# A minibinder against a TrfB repressor domain

The target was a TrfB transcriptional repressor domain-containing protein from a gammaproteobacterium. Its site was a mostly helical surface on which aromatic side chains lay among basic ones.

Target sequence: MNAMNNDQFDKLSELIDSDGGPGAQGARLVLVEGVRAKEAAEVVGVTFQSVYKSVRRFKKAFELAKAVHQ

Starting binder, 84 residues: SSEEKFLNILVEQTGISAVELMMLFDAARMMKTPEAEKFRSTASKLQKAVESGKASSAEIENLRNQLREAAKDVEKAIEKQQAQ

A model of the two together, with the target as the first chain:
């Protein structure tokens, strides 16, 4: 259901130097709260594409971080 | 749910995460392009092949590869911000 928790999201946000903008806020809704990307985009007031790109960015960082730890 | 089972099959077969698959399906529903239709069609074929229990390993592997390629095509279309 949830891809990560808020603490993990916050650490990844710092790692990738995210600006915390609406796209990142939408990505949190998707990855932490399990909100569908289309609905998340509507909530934070950005395009679906903006949320999509942000989710991919955070998801990629998460997977790479796991690989580094292994 | 049947949607959850559908996504689980696709995750297991392709390695594409459930989150990414859901986003690709959302994008594909918004798009009216051949890439979107191929993605949806191929996903349905793979699900049916797996659930039937009658498809050969070669057929399933071919469908896995087709779905991975269709997913890449939808991703490219999203990045270009094709029709909303």
């Amino acid at each position: 259901m949830n891809a990560m928790n808020n603490d993990q999201f916050d650490k990844l946000s710092e790692l990738i130097d995210s600006d915390g903008g609406p796209g990142a806020q939408g990505a949190r809704l998707v990855l932490v709260e399990g909100v569908r990307a289309k609905e998340a985009a509507e909530v934070v007031g950005v395009t679906f594409q903006s949320v999509y790109k942000s989710v991919r960015r955070f998801k990629k960082a998460f997977e790479l971080a796991k690989a580094v730890h292994q | 749910s049947s949607e959850e089972k559908f996504l689980n099959i696709l995750v297991e077969q392709t390695g594409i995460s459930a989150v990414e698959l859901m986003m690709l399906f959302d994008a594909a529903r918004m798009m009216k392009t051949p890439e979107a239709e191929k993605f949806r069609s191929t996903a349905s074929k793979l699900q049916k092949a797996v659930e039937s229990g009658k498809a050969s390993s070669a057929e399933i592997e071919n469908l896995r590869n087709q779905l991975r390629e269709a997913a890449k095509d939808v991703e490219k279309a999203i990045e270009k911000q094709q029709a909303q």

The binder's second and fourth helices met the target's Phe48 and Tyr52, while acidic binder residues paired with the target's Arg36 and Arg56. All structures and effects described here came from comparing computed models of the complex, and none was measured. Each design was judged against the parent sequence, the best found up to that point.

## The aromatic patch and its borders

Swapping binder Met23 to Phe and Ala27 to Gly was predicted to be very damaging. Met23 had rested against the target's Ala37, Tyr52 and Val55, and Ala27 against Phe48, but the new design could not be placed reliably. A rigid ring may have fitted worse than flexible methionine, or glycine may have loosened the helix.

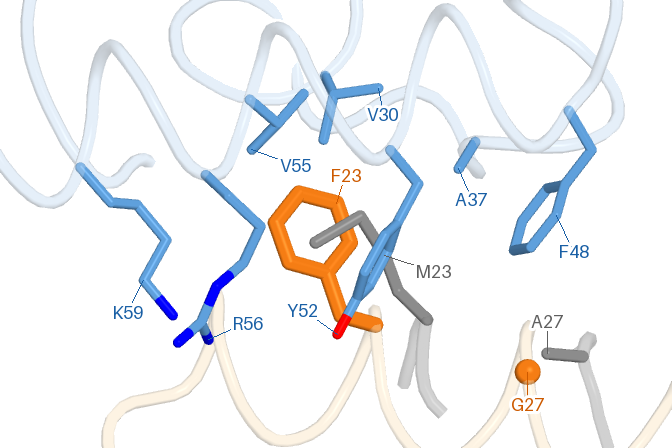
Met23 to Phe and Ala27 to Gly, with old side chains in gray, new ones in orange, and target residues including Ala37, Phe48, Tyr52 and Val55 in blue. Each close-up shows one of several predicted models, with close polar atoms joined by dashes; the text goes by what most predictions agree on, which may be fewer bonds.

Glu79 to Tyr, in the fourth helix, was predicted to strengthen binding. The glutamate had formed a salt bridge with the target's Arg56, whereas the tyrosine lay against Tyr52 and made a backbone hydrogen bond with Gln49. Aromatic contact apparently outweighed both the lost charge pair and the loss of binder Gln81's contact with Gln49. This design became the parent sequence.

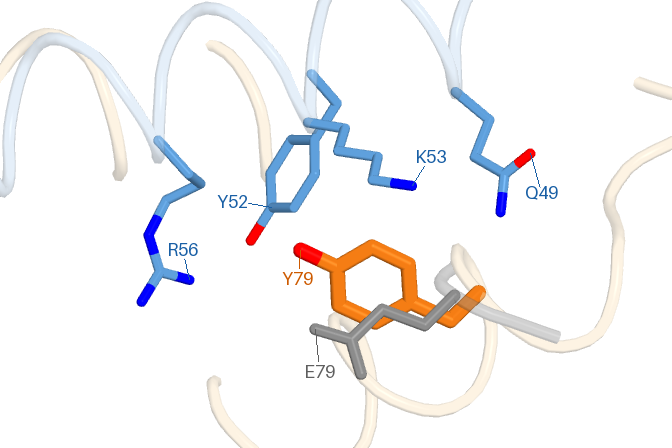
Glu79 to Tyr beside target Gln49, Tyr52, Lys53 and Arg56.

For Leu24 to Met with Asp26 to Leu, the predicted effect was strongly negative. Leu24 had touched the target's Tyr52, and Asp26 had paired with Arg36 while leaning on Phe48. No dependable arrangement of the complex emerged. Leucine cannot hydrogen-bond through its side chain, a possible drawback beside Arg36, though the methionine may have contributed too.

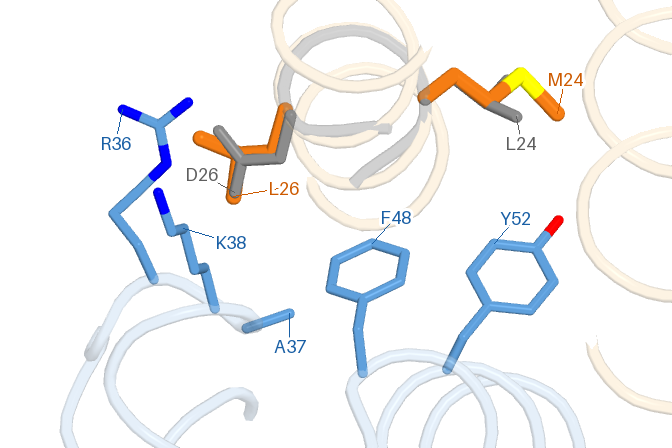
Leu24 to Met and Asp26 to Leu, overlaid on the parent's pose near target Arg36, Phe48 and Tyr52.

Ala18 to Phe together with Ala83 to Val was predicted to be helpful. Ala18 had touched the target's Met1, yet neither new side chain kept a consistent hold on the target in this model, and Ala83 had had none either. The contacts therefore left the gain unexplained. Both swaps joined Tyr79 in the parent sequence.

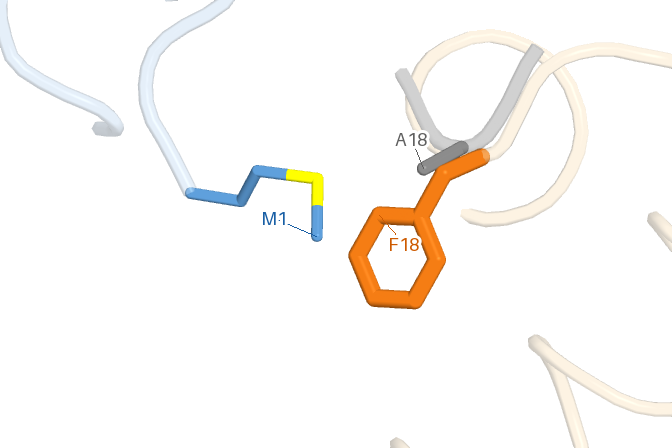
Ala18 to Phe near target Met1.

Changing Leu24 to Tyr and Met30 to Val was predicted to weaken binding sharply. Leu24 had met the target's Tyr52, and Met30 had stretched across Lys38 and Phe48. The binder's placement now became uncertain. Tyrosine may have crowded its neighbors, while valine is shorter than methionine and less suited to a helix.

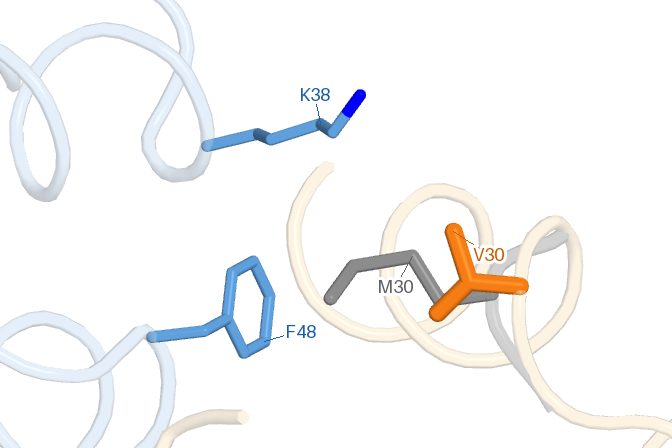
Met30 to Val, overlaid on the parent's pose beside target Lys38 and Phe48.

## The fourth helix and the tail

Ile78 to Glu with Gln82 to Thr was predicted to be severely harmful. Ile78 had nestled among the target's Phe48, Gln49 and Tyr52, while Gln82, in the binder's tail, had hydrogen-bonded with Thr47 and Gln49. The model no longer settled on a binding mode. Burying a carboxylate between aromatic rings is costly, which made Glu78 a plausible cause.

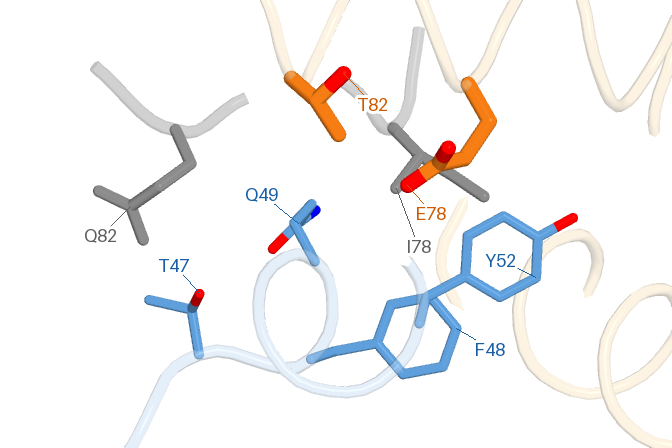
Ile78 to Glu and Gln82 to Thr with target Thr47, Phe48, Gln49 and Tyr52.

A large negative effect was predicted for Glu75 to Tyr combined with Tyr79 to Phe. Glu75 had hydrogen-bonded to the target's Tyr52 and paired with Arg56, and Tyr79 had lain along Tyr52 and Lys53. No trustworthy complex was obtained. Losing the charge at 75 was a greater chemical change than losing the hydroxyl at 79, but their effects were not separated.

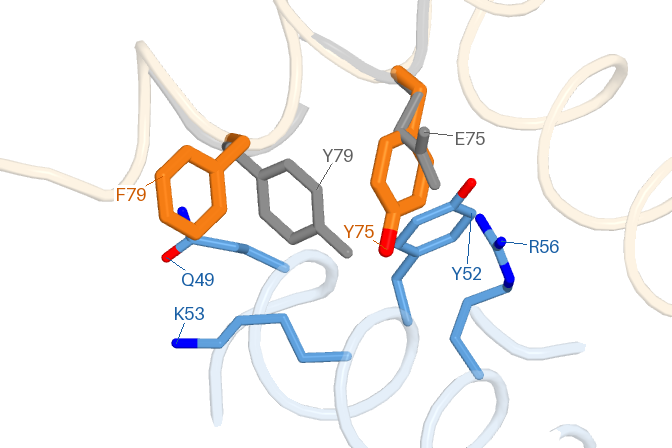
Glu75 to Tyr and Tyr79 to Phe, overlaid on the parent's pose with target Gln49, Tyr52, Lys53 and Arg56.

Ala28 to Val with Gln82 to Ala was predicted to be tolerated, with little change either way. Position 28 made no lasting contact before or after. Ala82 gave up the hydrogen bonds to the target's Thr47 and Gln49, but binder Gln81 formed one with Gln49, perhaps compensating. Gln82 thus seemed dispensable, which cast more suspicion on Glu78 in the earlier design. Neither swap was kept.

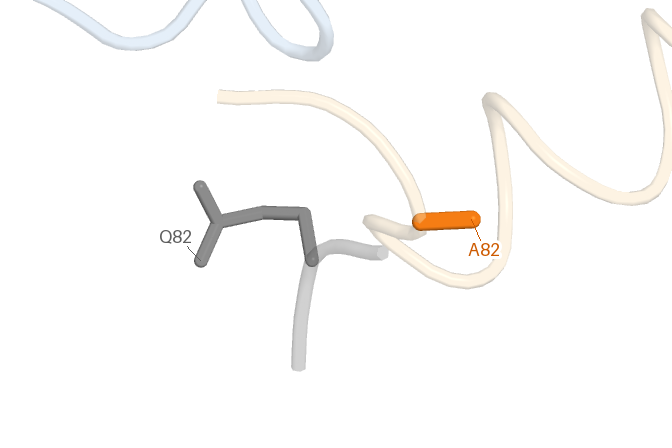
Gln82 to Ala, with the old binder overlaid on the new pose and no target residue near enough to draw.

## Around Arg56 and Tyr52

Replacing binder Val19 with Met and Glu20 with Lys was predicted to be highly damaging. Val19 had touched the target's Leu31, and Glu20 had formed a salt bridge with Arg56. The design found no convincing position on the target. Lysine probably turned an attraction into a repulsion, although the longer methionine could also have interfered.

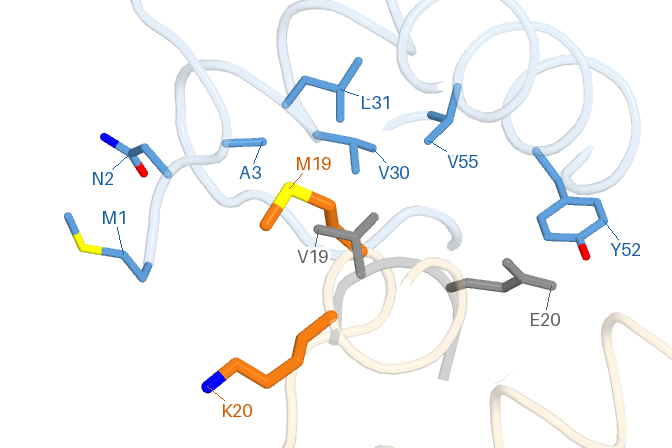
Val19 to Met and Glu20 to Lys with target residues including Val30, Leu31, Tyr52 and Val55.

Met30 to Val, paired with returning Tyr79 to Glu, was predicted to weaken binding greatly. Val30 fell out of contact with the target's Lys38 and Phe48, and Glu79 regained Arg56 at the expense of Gln49, Tyr52 and Lys53. Elsewhere, binder Glu20 lost its salt bridge to Arg56, Asp26 left Phe48, and Glu75 no longer rested against Tyr52. The two swaps appeared to strip cover from both of the site's aromatic rings.

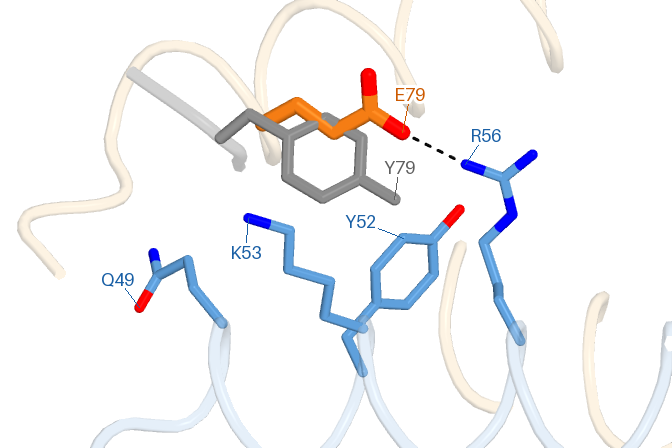
Tyr79 to Glu beside target Gln49, Tyr52, Lys53 and Arg56.

Glu20 to Arg alone was predicted to be very harmful. The salt bridge partner of the target's Arg56 became a residue of like charge, and the model could not dock the binder with any certainty. This suggested that charge reversal at 20 was also enough to account for the earlier lysine result.

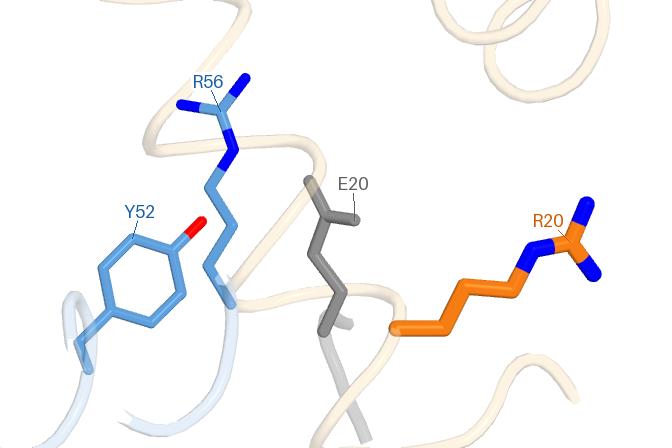
Glu20 to Arg near target Tyr52 and Arg56.

## The Arg36 edge and the central helices

With Glu3 to Trp and Asp26 to Trp, the predicted effect was heavily negative. Both acidic binder residues, one in the first helix and one in the second, had paired with the target's Arg36. Without them the binding mode was unresolved. The cause could have been the lost charges, the bulk of the indole rings, or both.

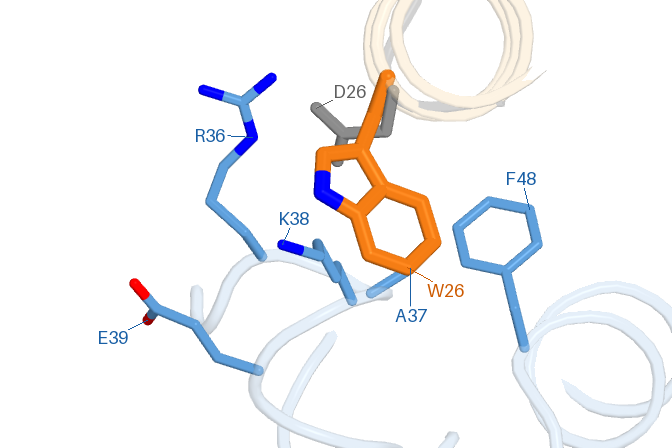
Asp26 to Trp, overlaid on the parent's pose with target Arg36, Ala37, Lys38, Glu39 and Phe48.

Tyr79 to Ala was predicted to weaken binding substantially. Alanine retained none of the tyrosine's contacts with the target's Gln49, Tyr52 and Lys53, and binder Glu75 also lost its hydrogen bond and contact with Tyr52. The ring evidently did more than displace a glutamate, and it may have helped hold the neighboring helical turn against the target.

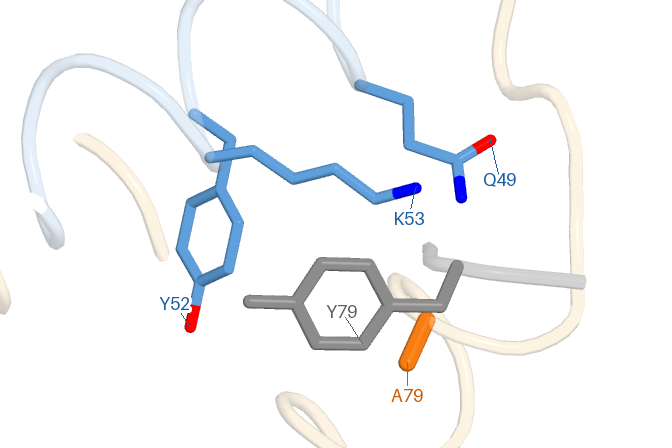
Tyr79 to Ala with target Gln49, Tyr52 and Lys53.

The single swap of Ala27 to Val was predicted to be severely damaging. Alanine's methyl group had sat against the target's Phe48, and with valine no reliable complex formed in the model. The space was probably too tight for a branched side chain, which also favors a helix less.

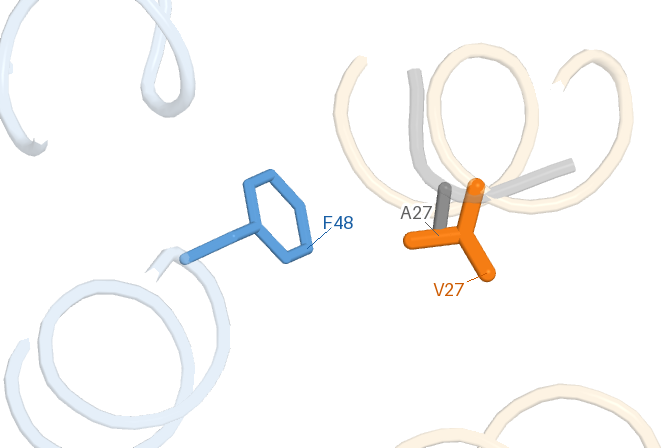
Ala27 to Val beside target Phe48.

Ala27 to Gln with Met30 to Glu was likewise predicted to be very harmful. Both original residues had covered the target's Phe48, with Met30 also reaching Lys38, and the new design's orientation was left in doubt. Glutamate might in principle have paired with Lys38, but polar groups likely made poor cover for the phenyl ring, and glutamine added bulk at 27.

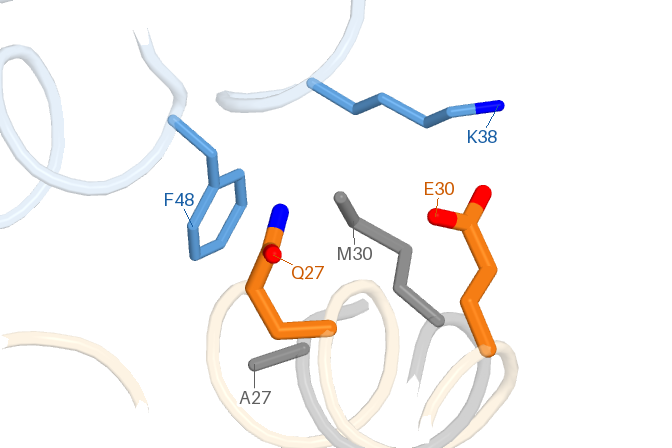
Ala27 to Gln and Met30 to Glu, overlaid on the parent's pose with target Lys38 and Phe48.

Changing Glu20 to Tyr and Glu75 to Trp was predicted to weaken binding drastically. The two glutamates had flanked the target's Arg56, and Glu75 had also hydrogen-bonded to Tyr52. No credible placement remained. Aromatic rings can stack with arginine, but here they apparently could not stand in for the carboxylates.

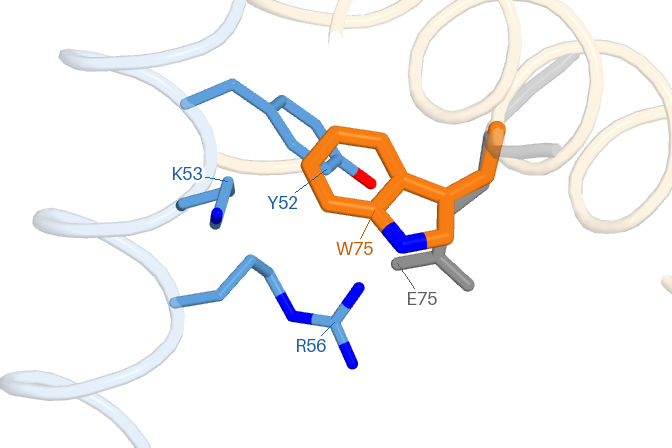
Glu75 to Trp, overlaid on the parent's pose with target Tyr52, Lys53 and Arg56.

Asp26 to Gln with Gln81 to Gly was predicted to be advantageous. Gln26 gave up the salt bridge to the target's Arg36 but hydrogen-bonded to the backbone of Ala37 and Lys38, lying against Lys38 and still against Phe48. Gly81 only grazed Gln49, where Gln81 had had no persistent contact, and binder Val19 gained a contact with Lys59. Glutamine's amide can donate hydrogen bonds, unlike aspartate or leucine, and is far slimmer than tryptophan. That offered a reasonable explanation, though the glycine's share was unknown. Both swaps were kept.

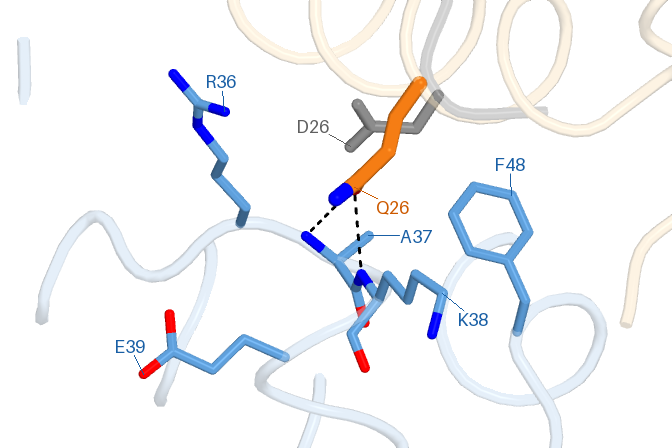
Asp26 to Gln with target Arg36, Ala37, Lys38, Glu39 and Phe48.

## The interface as a whole

That design was the best overall and was predicted to bind far more strongly than the start. It carried Phe18, Gln26, Tyr79, Gly81 and Val83. In its confidently modelled interface, Phe18 did touch the target's Met1, and Val83 reached Phe48.

Final sequence: SSEEKFLNILVEQTGISFVELMMLFQAARMMKTPEAEKFRSTASKLQKAVESGKASSAEIENLRNQLREAAKDVEKAIYKGQVQ

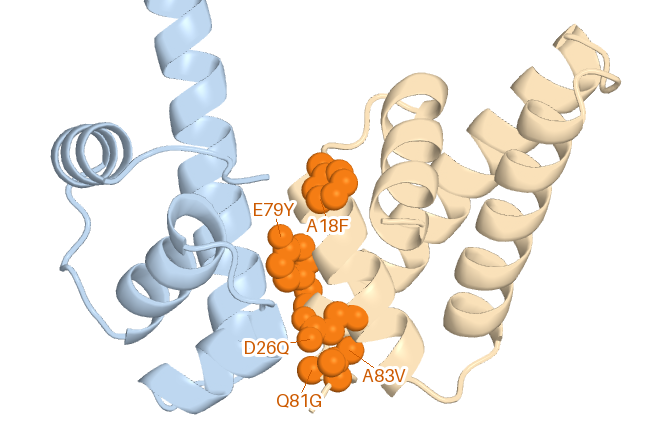
The final complex, with the target in pale blue, the binder in pale orange and the side chains changed from the start as orange spheres.

The predictions favored a close, largely nonpolar fit over the target's Phe48 and Tyr52, supplied by binder Met23, Leu24, Ala27, Met30, Ile78 and Tyr79. Single swaps gave the firmest support to a small alanine at 27 and a tyrosine at 79, while evidence for the others came from paired swaps. Around this core, the models favored glutamates at 20 and 75 facing Arg56, and glutamine at 26 to meet the target's backbone, with Glu3 still pairing with Arg36. Gln82 appeared optional.

The changes to avoid, according to the predictions, were a positive charge at 20, a larger side chain at 27 and trimming 79 to alanine. With less certainty, they also argued against acids at 30 or 78, valine at 30, and aromatic rings in place of the glutamates around Arg56.